# Side-chain chemistry at a minibinder interface with tRNA-Val4

The site on the protein target designated tRNA-Val4 mixes hydrophobic side chains with neutral polar groups and several acids. A binder must cover the nonpolar surface without paying too much to strip water from the polar groups beside it.

Target sequence: MKYTYEFFQGPFNLLMIKLPENISLVGEFLENDIQNSDGVFWLSRINKVLSDEIDSLKLCGNSCDLEIRNDFTNITHRYIEDENISCNIETDELKNLILVWVKEIEKHKK

Starting minibinder, 93 residues: SDEPMYRLVLRAGGREHVLIAPQSLINFIVRVFDRVQALRMAHRGDPDLPAPIEMEVEQVEGATDDDVDQETYDEIMRILFKQKRQLERLMAR

Predicted starting complex, target first:
Amino acid sequence: MKYTYEFFQGPFNLLMIKLPENISLVGEFLENDIQNSDGVFWLSRINKVLSDEIDSLKLCGNSCDLEIRNDFTNITHRYIEDENISCNIETDELKNLILVWVKEIEKHKK
Amino acid sequence: SDEPMYRLVLRAGGREHVLIAPQSLINFIVRVFDRVQALRMAHRGDPDLPAPIEMEVEQVEGATDDDVDQETYDEIMRILFKQKRQLERLMAR
Repeated sequence: MKYTYEFFQGPFNLLMIKLPENISLVGEFLENDIQNSDGVFWLSRINKVLSDEIDSLKLCGNSCDLEIRNDFTNITHRYIEDENISCNIETDELKNLILVWVKEIEKHKK
Repeated sequence: SDEPMYRLVLRAGGREHVLIAPQSLINFIVRVFDRVQALRMAHRGDPDLPAPIEMEVEQVEGATDDDVDQETYDEIMRILFKQKRQLERLMAR
């Protein structure tokens, strides 16, 4: 994996992820938009783009909008009004981060 | 929708925002609010702590998805994420 990450728990049993500053918005996406079984939905769609079954996809989570392309994904936060309202991440690296996030939330459910 | 409906009241900046919403939407708003409250607790006593946000939720009967005001929902979310961002700046100091 290209990006380092660290899981930690906030108060009230909230699982959080620390990421490099240039992709910190991915952390917002994971924390806000991927809970329970949401990972199956996102991974399925990302895999269709990575396999070239689909050229690109625009998808909405609860707080973030994603434009998924084979090489890069743009993530935009709908409700933040400062300079960190969007970022780009390699789509295969986004997939890797979703996979580690899903595994970690499964561990903390039990 | 078949979900239970709720009235959510958010108080911030001397203003009150009232939203009628189904349970799934309320659950998401509450989760964001809980994250804000957790960050506030990490910084309690900090003189730069922004003014608190207060939230109340009560189940209501006779409401439907047509009662959901999208503009109010978006404003509530902007308020919550604005404070979340302010608190994250305190963490970065």

All structures are computer models, and the effects on binding are predictions drawn from them rather than measurements. Each round is compared with the working design, the best so far, and mutations are kept only where stated. Target residues are labelled as such; all others belong to the binder.

## The two contact helices

Round 1 combines Y73K and R85Y, and predicted binding is unchanged. On helix 2, R85 forms salt bridges with target D82 and E83, whereas tyrosine only grazes target D82. Position 73 stays marginal. These salt bridges appear dispensable, perhaps because water competes for the charges.

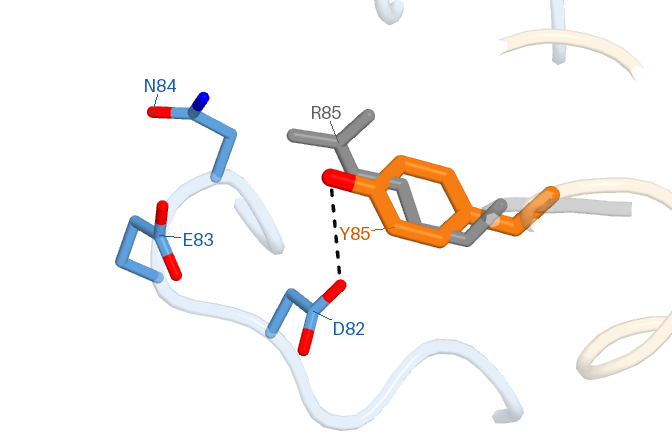
R85Y beside target D82, E83 and N84, with the old side chain gray, the new one orange and target residues blue. These views use one predicted model apiece and draw its polar contacts as dashes; the discussion ignores those that don't recur across predictions.

In round 2, A38L with Q86L is predicted to be harmless. Leucine at 38, on helix 1, rests against target F12 as alanine does, and position 86 has no lasting contact either way. R78 gains contact with target E81, without evident benefit.

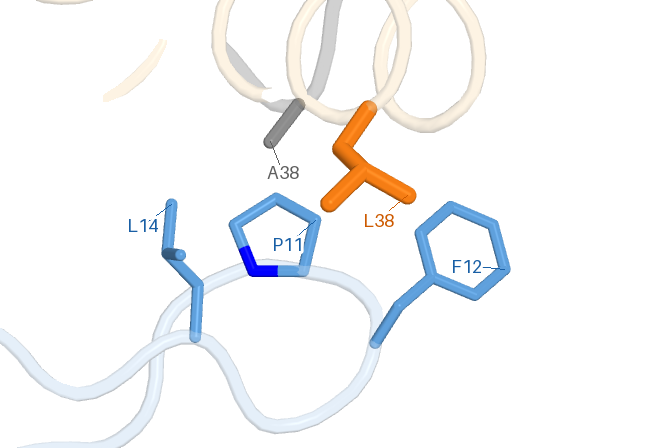
A38L near target P11, F12 and L14.

F28M and R31K, in round 3, leave computed binding about level. On helix 1, methionine keeps target N62 but loses target N32, while lysine keeps target Q35 but lacks arginine's hydrogen bond to the target N32 backbone. A38 also leaves target F12, and together these losses seem tolerable.

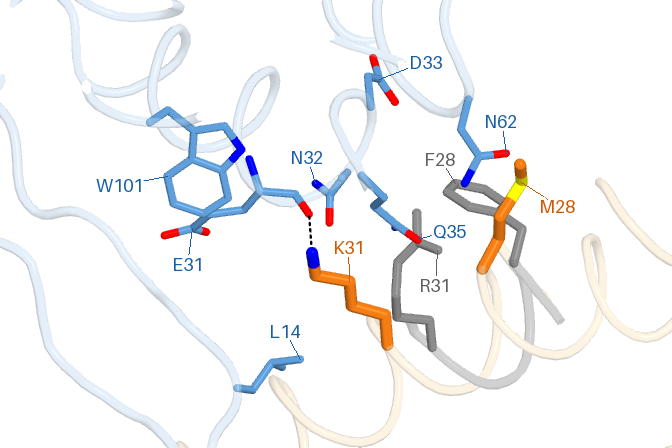
F28M and R31K among target N32, Q35 and N62.

Round 4 introduces F81T and K84H, and predicted binding is reduced. On helix 2, F81 nestles among target N32, S63, H77 and Y79, and K84 pairs with target E28. The variant cannot be placed reliably, so loss of the ring's packing or of the charge is only a possible cause.

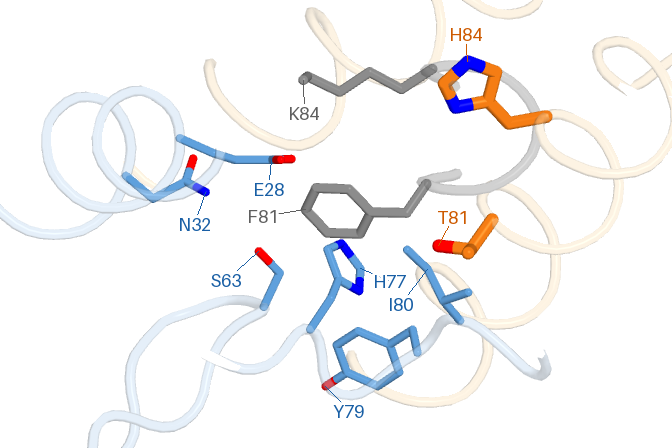
F81T and K84H near target E28, N32, S63, H77 and Y79.

M41E, in round 5, is predicted to be harmless. Both side chains reach from helix 1 to target F12, and glutamate's methylene groups may supply enough nonpolar surface to stand in for methionine.

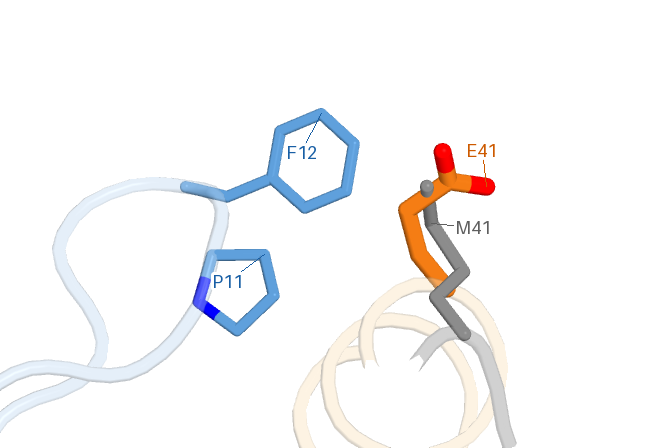
M41E beside target P11 and F12.

## Around target N32, N62 and Y79

With D74I and F81Q in round 6, computed binding goes down sharply. Isoleucine cannot form the hydrogen bond that D74 makes to target Y79, and glutamine lacks the broad face that F81 presents to the same residue. No dependable pose shows which change matters more.

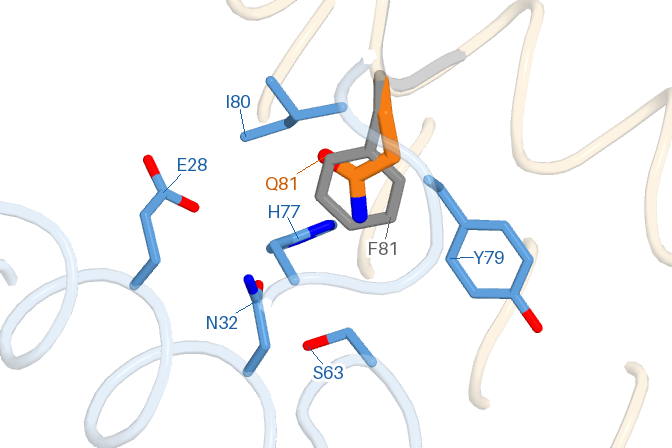
F81Q, laid onto the earlier design's pose, near target N32, S63, H77 and Y79.

Round 7, F28N with F81K, is predicted to diminish binding. Two rings that lie against target N32 give way to polar side chains, which are generally costlier to bury. The new contacts are uncertain, and neither mutation can be blamed alone.

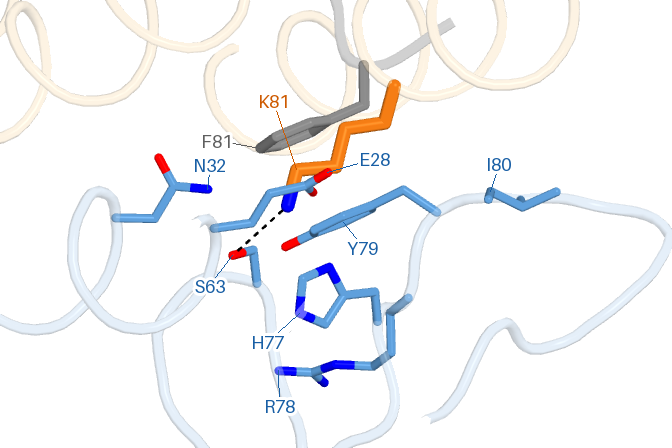
F81K near target N32, S63, H77 and Y79.

Round 8 tests F28M alone, and predicted binding is unchanged. Methionine again keeps target N62 and loses target N32. The hydrogen bonds from R31 to target N32 and from D74 to target Y79 also disappear, suggesting that neither is essential.

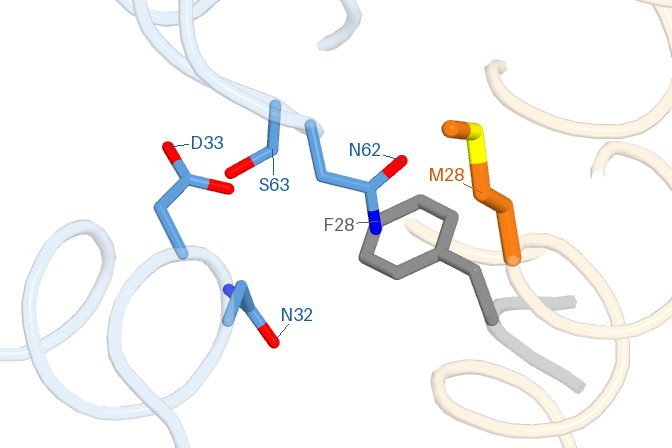
F28M beside target N32, D33, N62 and S63.

Round 9 brings L39F and Y73Q, and computed binding goes up. Neither residue at 39, on helix 1, holds a steady target contact in this comparison, position 73 still only brushes target Y79, and D74 loses its hold on that tyrosine. The contacts do not explain the gain. Both mutations enter the working design.

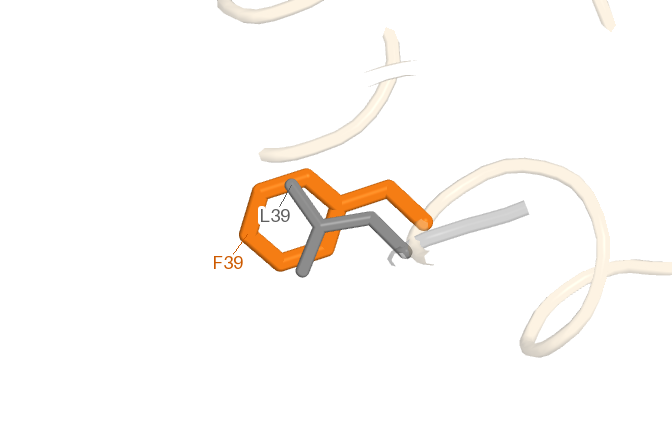
L39F, with no target residue close enough to be drawn.

F81L, in round 10, is predicted to diminish binding greatly. Phenylalanine spans target N32, S63, H77 and Y79, whereas the leucine variant has no reliable pose. This single mutation implies that hydrophobicity is insufficient here and that the ring's size and flatness matter.

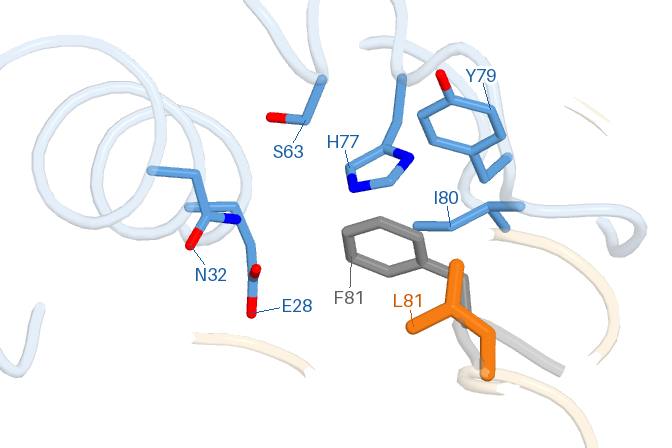
F81L near target N32, S63, H77 and Y79.

## Along helix 1

Round 11 makes the mutation R31F, and predicted binding is greatly improved. Arginine's hydrogen bond to the target N32 backbone gives way to a ring lying against target N32 and Q35. Planar amides can stack on aromatic faces, which plausibly provides contact without the cost of desolvating a charge. Elsewhere, R78 meets target E81 and M91 meets target M16, while A38 leaves target P11 and R89 loses a salt bridge to target D82. F31 is carried forward.

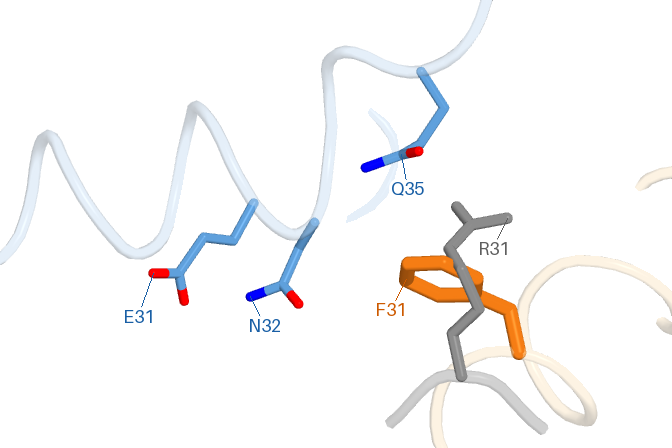
R31F beside target E31, N32 and Q35.

After R35E and F39G in round 12, computed binding goes down steeply. In the working design F39 now covers target P11 and M16, but glycine scarcely reaches the proline and may also loosen the helix. E35 keeps arginine's contact with target L14 while bringing negative charge near target E31. F31 loses target N32, and gains that include a salt bridge from K84 to target E31 do not compensate. Either mutation could be responsible.

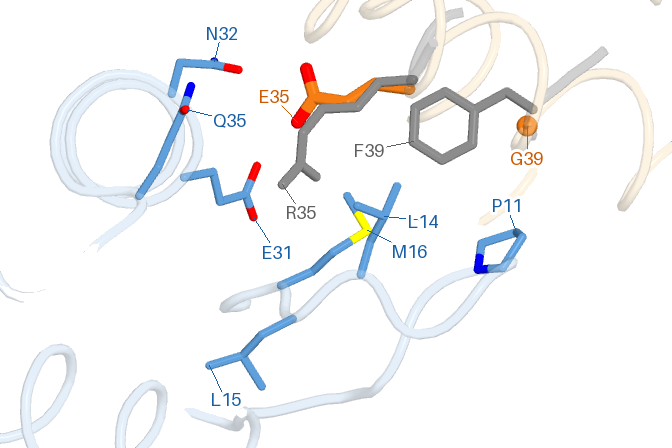
R35E and F39G near target P11, L14, M16 and E31.

I29A, in round 13, is predicted to be harmless. Neither side chain engages the target steadily, so trimming this position apparently removes nothing the interface needs.

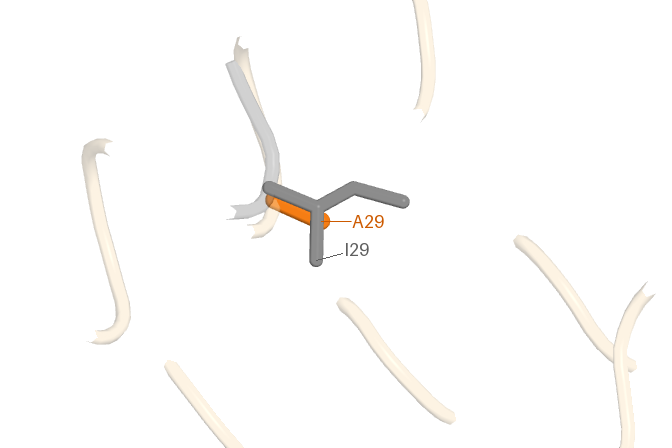
I29A, with no target residue near enough to show.

## Positions that share target N32

Round 14 pairs M77Q with F81Y and is predicted to be very harmful. Q77 retains methionine's contact with target Y79, and Y81 keeps target N32, H77 and Y79 but loses target S63. F28 also loses target S63, F31 loses target N32 and M91 loses target M16, although R35 gains a salt bridge to target E31. The added hydroxyl may disturb a close fit, but its effect cannot be separated from that of M77Q.

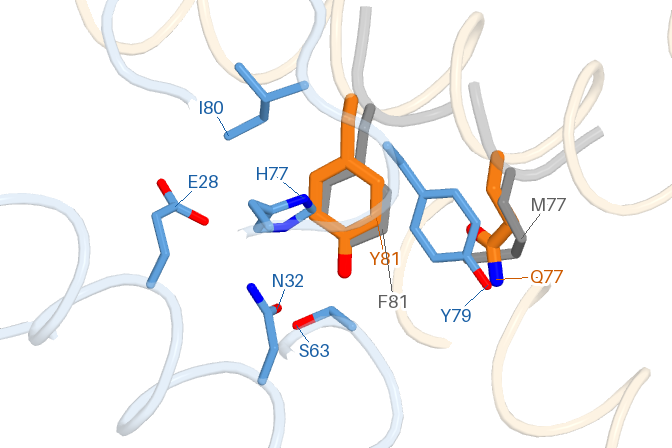
M77Q and F81Y near target N32, S63, H77 and Y79.

With F31P in round 15, predicted binding is greatly reduced. Packing against target N32 and Q35 is replaced by a glancing touch on target L14. Contacts shift along helix 1, with F28, A38 and F39 losing target N32, F12 and P11, respectively. Proline lacks a backbone NH, so it probably distorts the helix as well as removing the aromatic face.

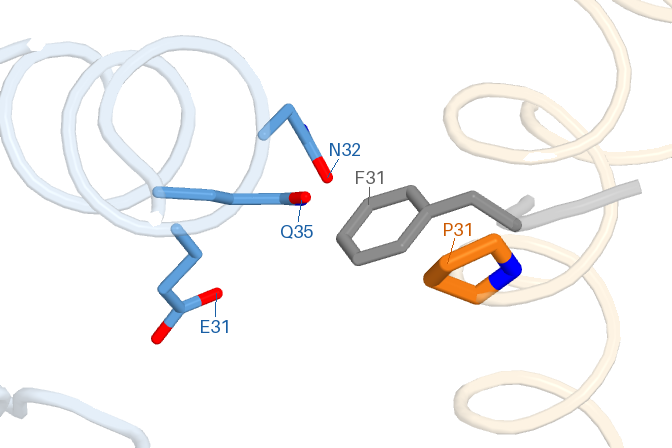
F31P beside target E31, N32 and Q35.

## The target loop from Y79 to D82

Round 16, H43L with Q73Y, is predicted to boost binding. Position 43 has no persistent target contact before or after, and the restored Y73, like glutamine, only skims target Y79. D74 regains that tyrosine while M91 loses target M16. These small shifts leave the gain unexplained, though leucine could help stabilize helix 1. The working design takes both mutations.

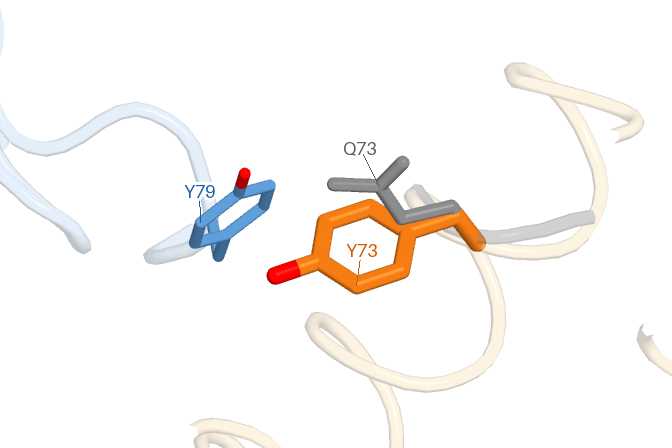
Q73Y beside target Y79.

In round 17, F28Y and F81H send computed binding far down. Each new side chain hydrogen-bonds to target S63, yet both lose target N32, and D74 slips off target Y79. The new bonds seem a poor exchange for the packing of the phenylalanines, although each mutation's share is unknown.

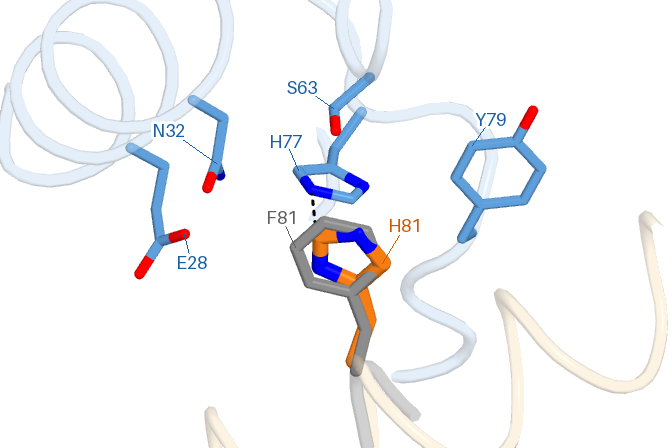
F81H near target N32, S63, H77 and Y79.

Y73V with R78Y, in round 18, is predicted to be harmful. R78, on helix 2, lies along target Y79 and forms a salt bridge with target E81. Tyrosine touches and hydrogen-bonds to that glutamate but gives up the charge pairing and target Y79. V73 and D74 also lack steady contact with target Y79, so poorer coverage of this ring may contribute.

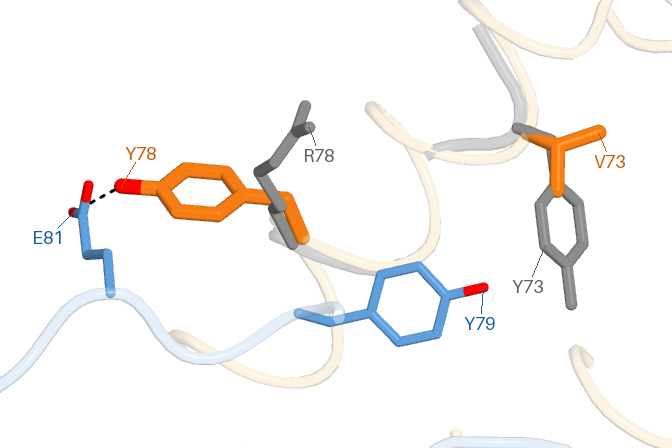
Y73V and R78Y beside target Y79 and E81.

Round 19 tests R89A, and predicted binding is unchanged. Arginine at this helix 2 position only grazes target D82, so alanine loses little by falling short of it. The working design retains R89.

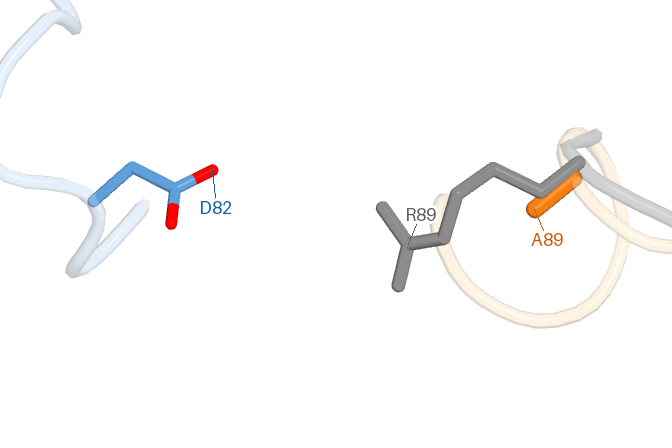
R89A near target D82.

## The whole interface

The best design comes from round 16 and differs from the start by R31F, L39F and H43L, with position 73 back at tyrosine. Its predicted binding is greatly improved over the start, and its interface is modelled with confidence.

Final sequence: SDEPMYRLVLRAGGREHVLIAPQSLINFIVFVFDRVQAFRMALRGDPDLPAPIEMEVEQVEGATDDDVDQETYDEIMRILFKQKRQLERLMAR

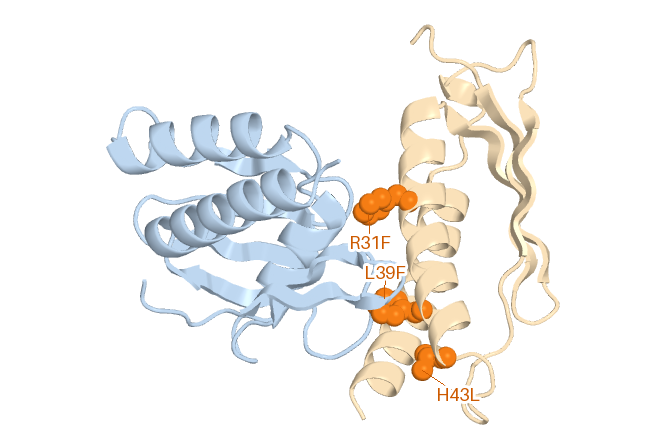
The final complex, with the target pale blue, the binder pale orange and side chains that differ from the start as orange spheres.

The predictions favor phenylalanine at binder positions 81 and 31, the former among target N32, S63, H77 and Y79 and the latter against target N32 and Q35. Single mutations support both choices. Paired mutations give less direct support to F39 over target P11 and M16, R35 at target L14, D74 and M77 against target Y79, a positive R78 beside target E81, and L43 away from direct contact. There is latitude at the edges: 28 accepts methionine, 38 leucine, 41 glutamate, 85 tyrosine, and 29 and 89 alanine.

The predictions disfavor replacing F81, since every variant lacking it fares worse, even with another aromatic ring. They also argue against proline at 31 and against glutamate at 35 combined with glycine at 39. At the center of this site, they favor nonpolar rings on intact helices over added hydrogen bonds, even where the target surface is polar.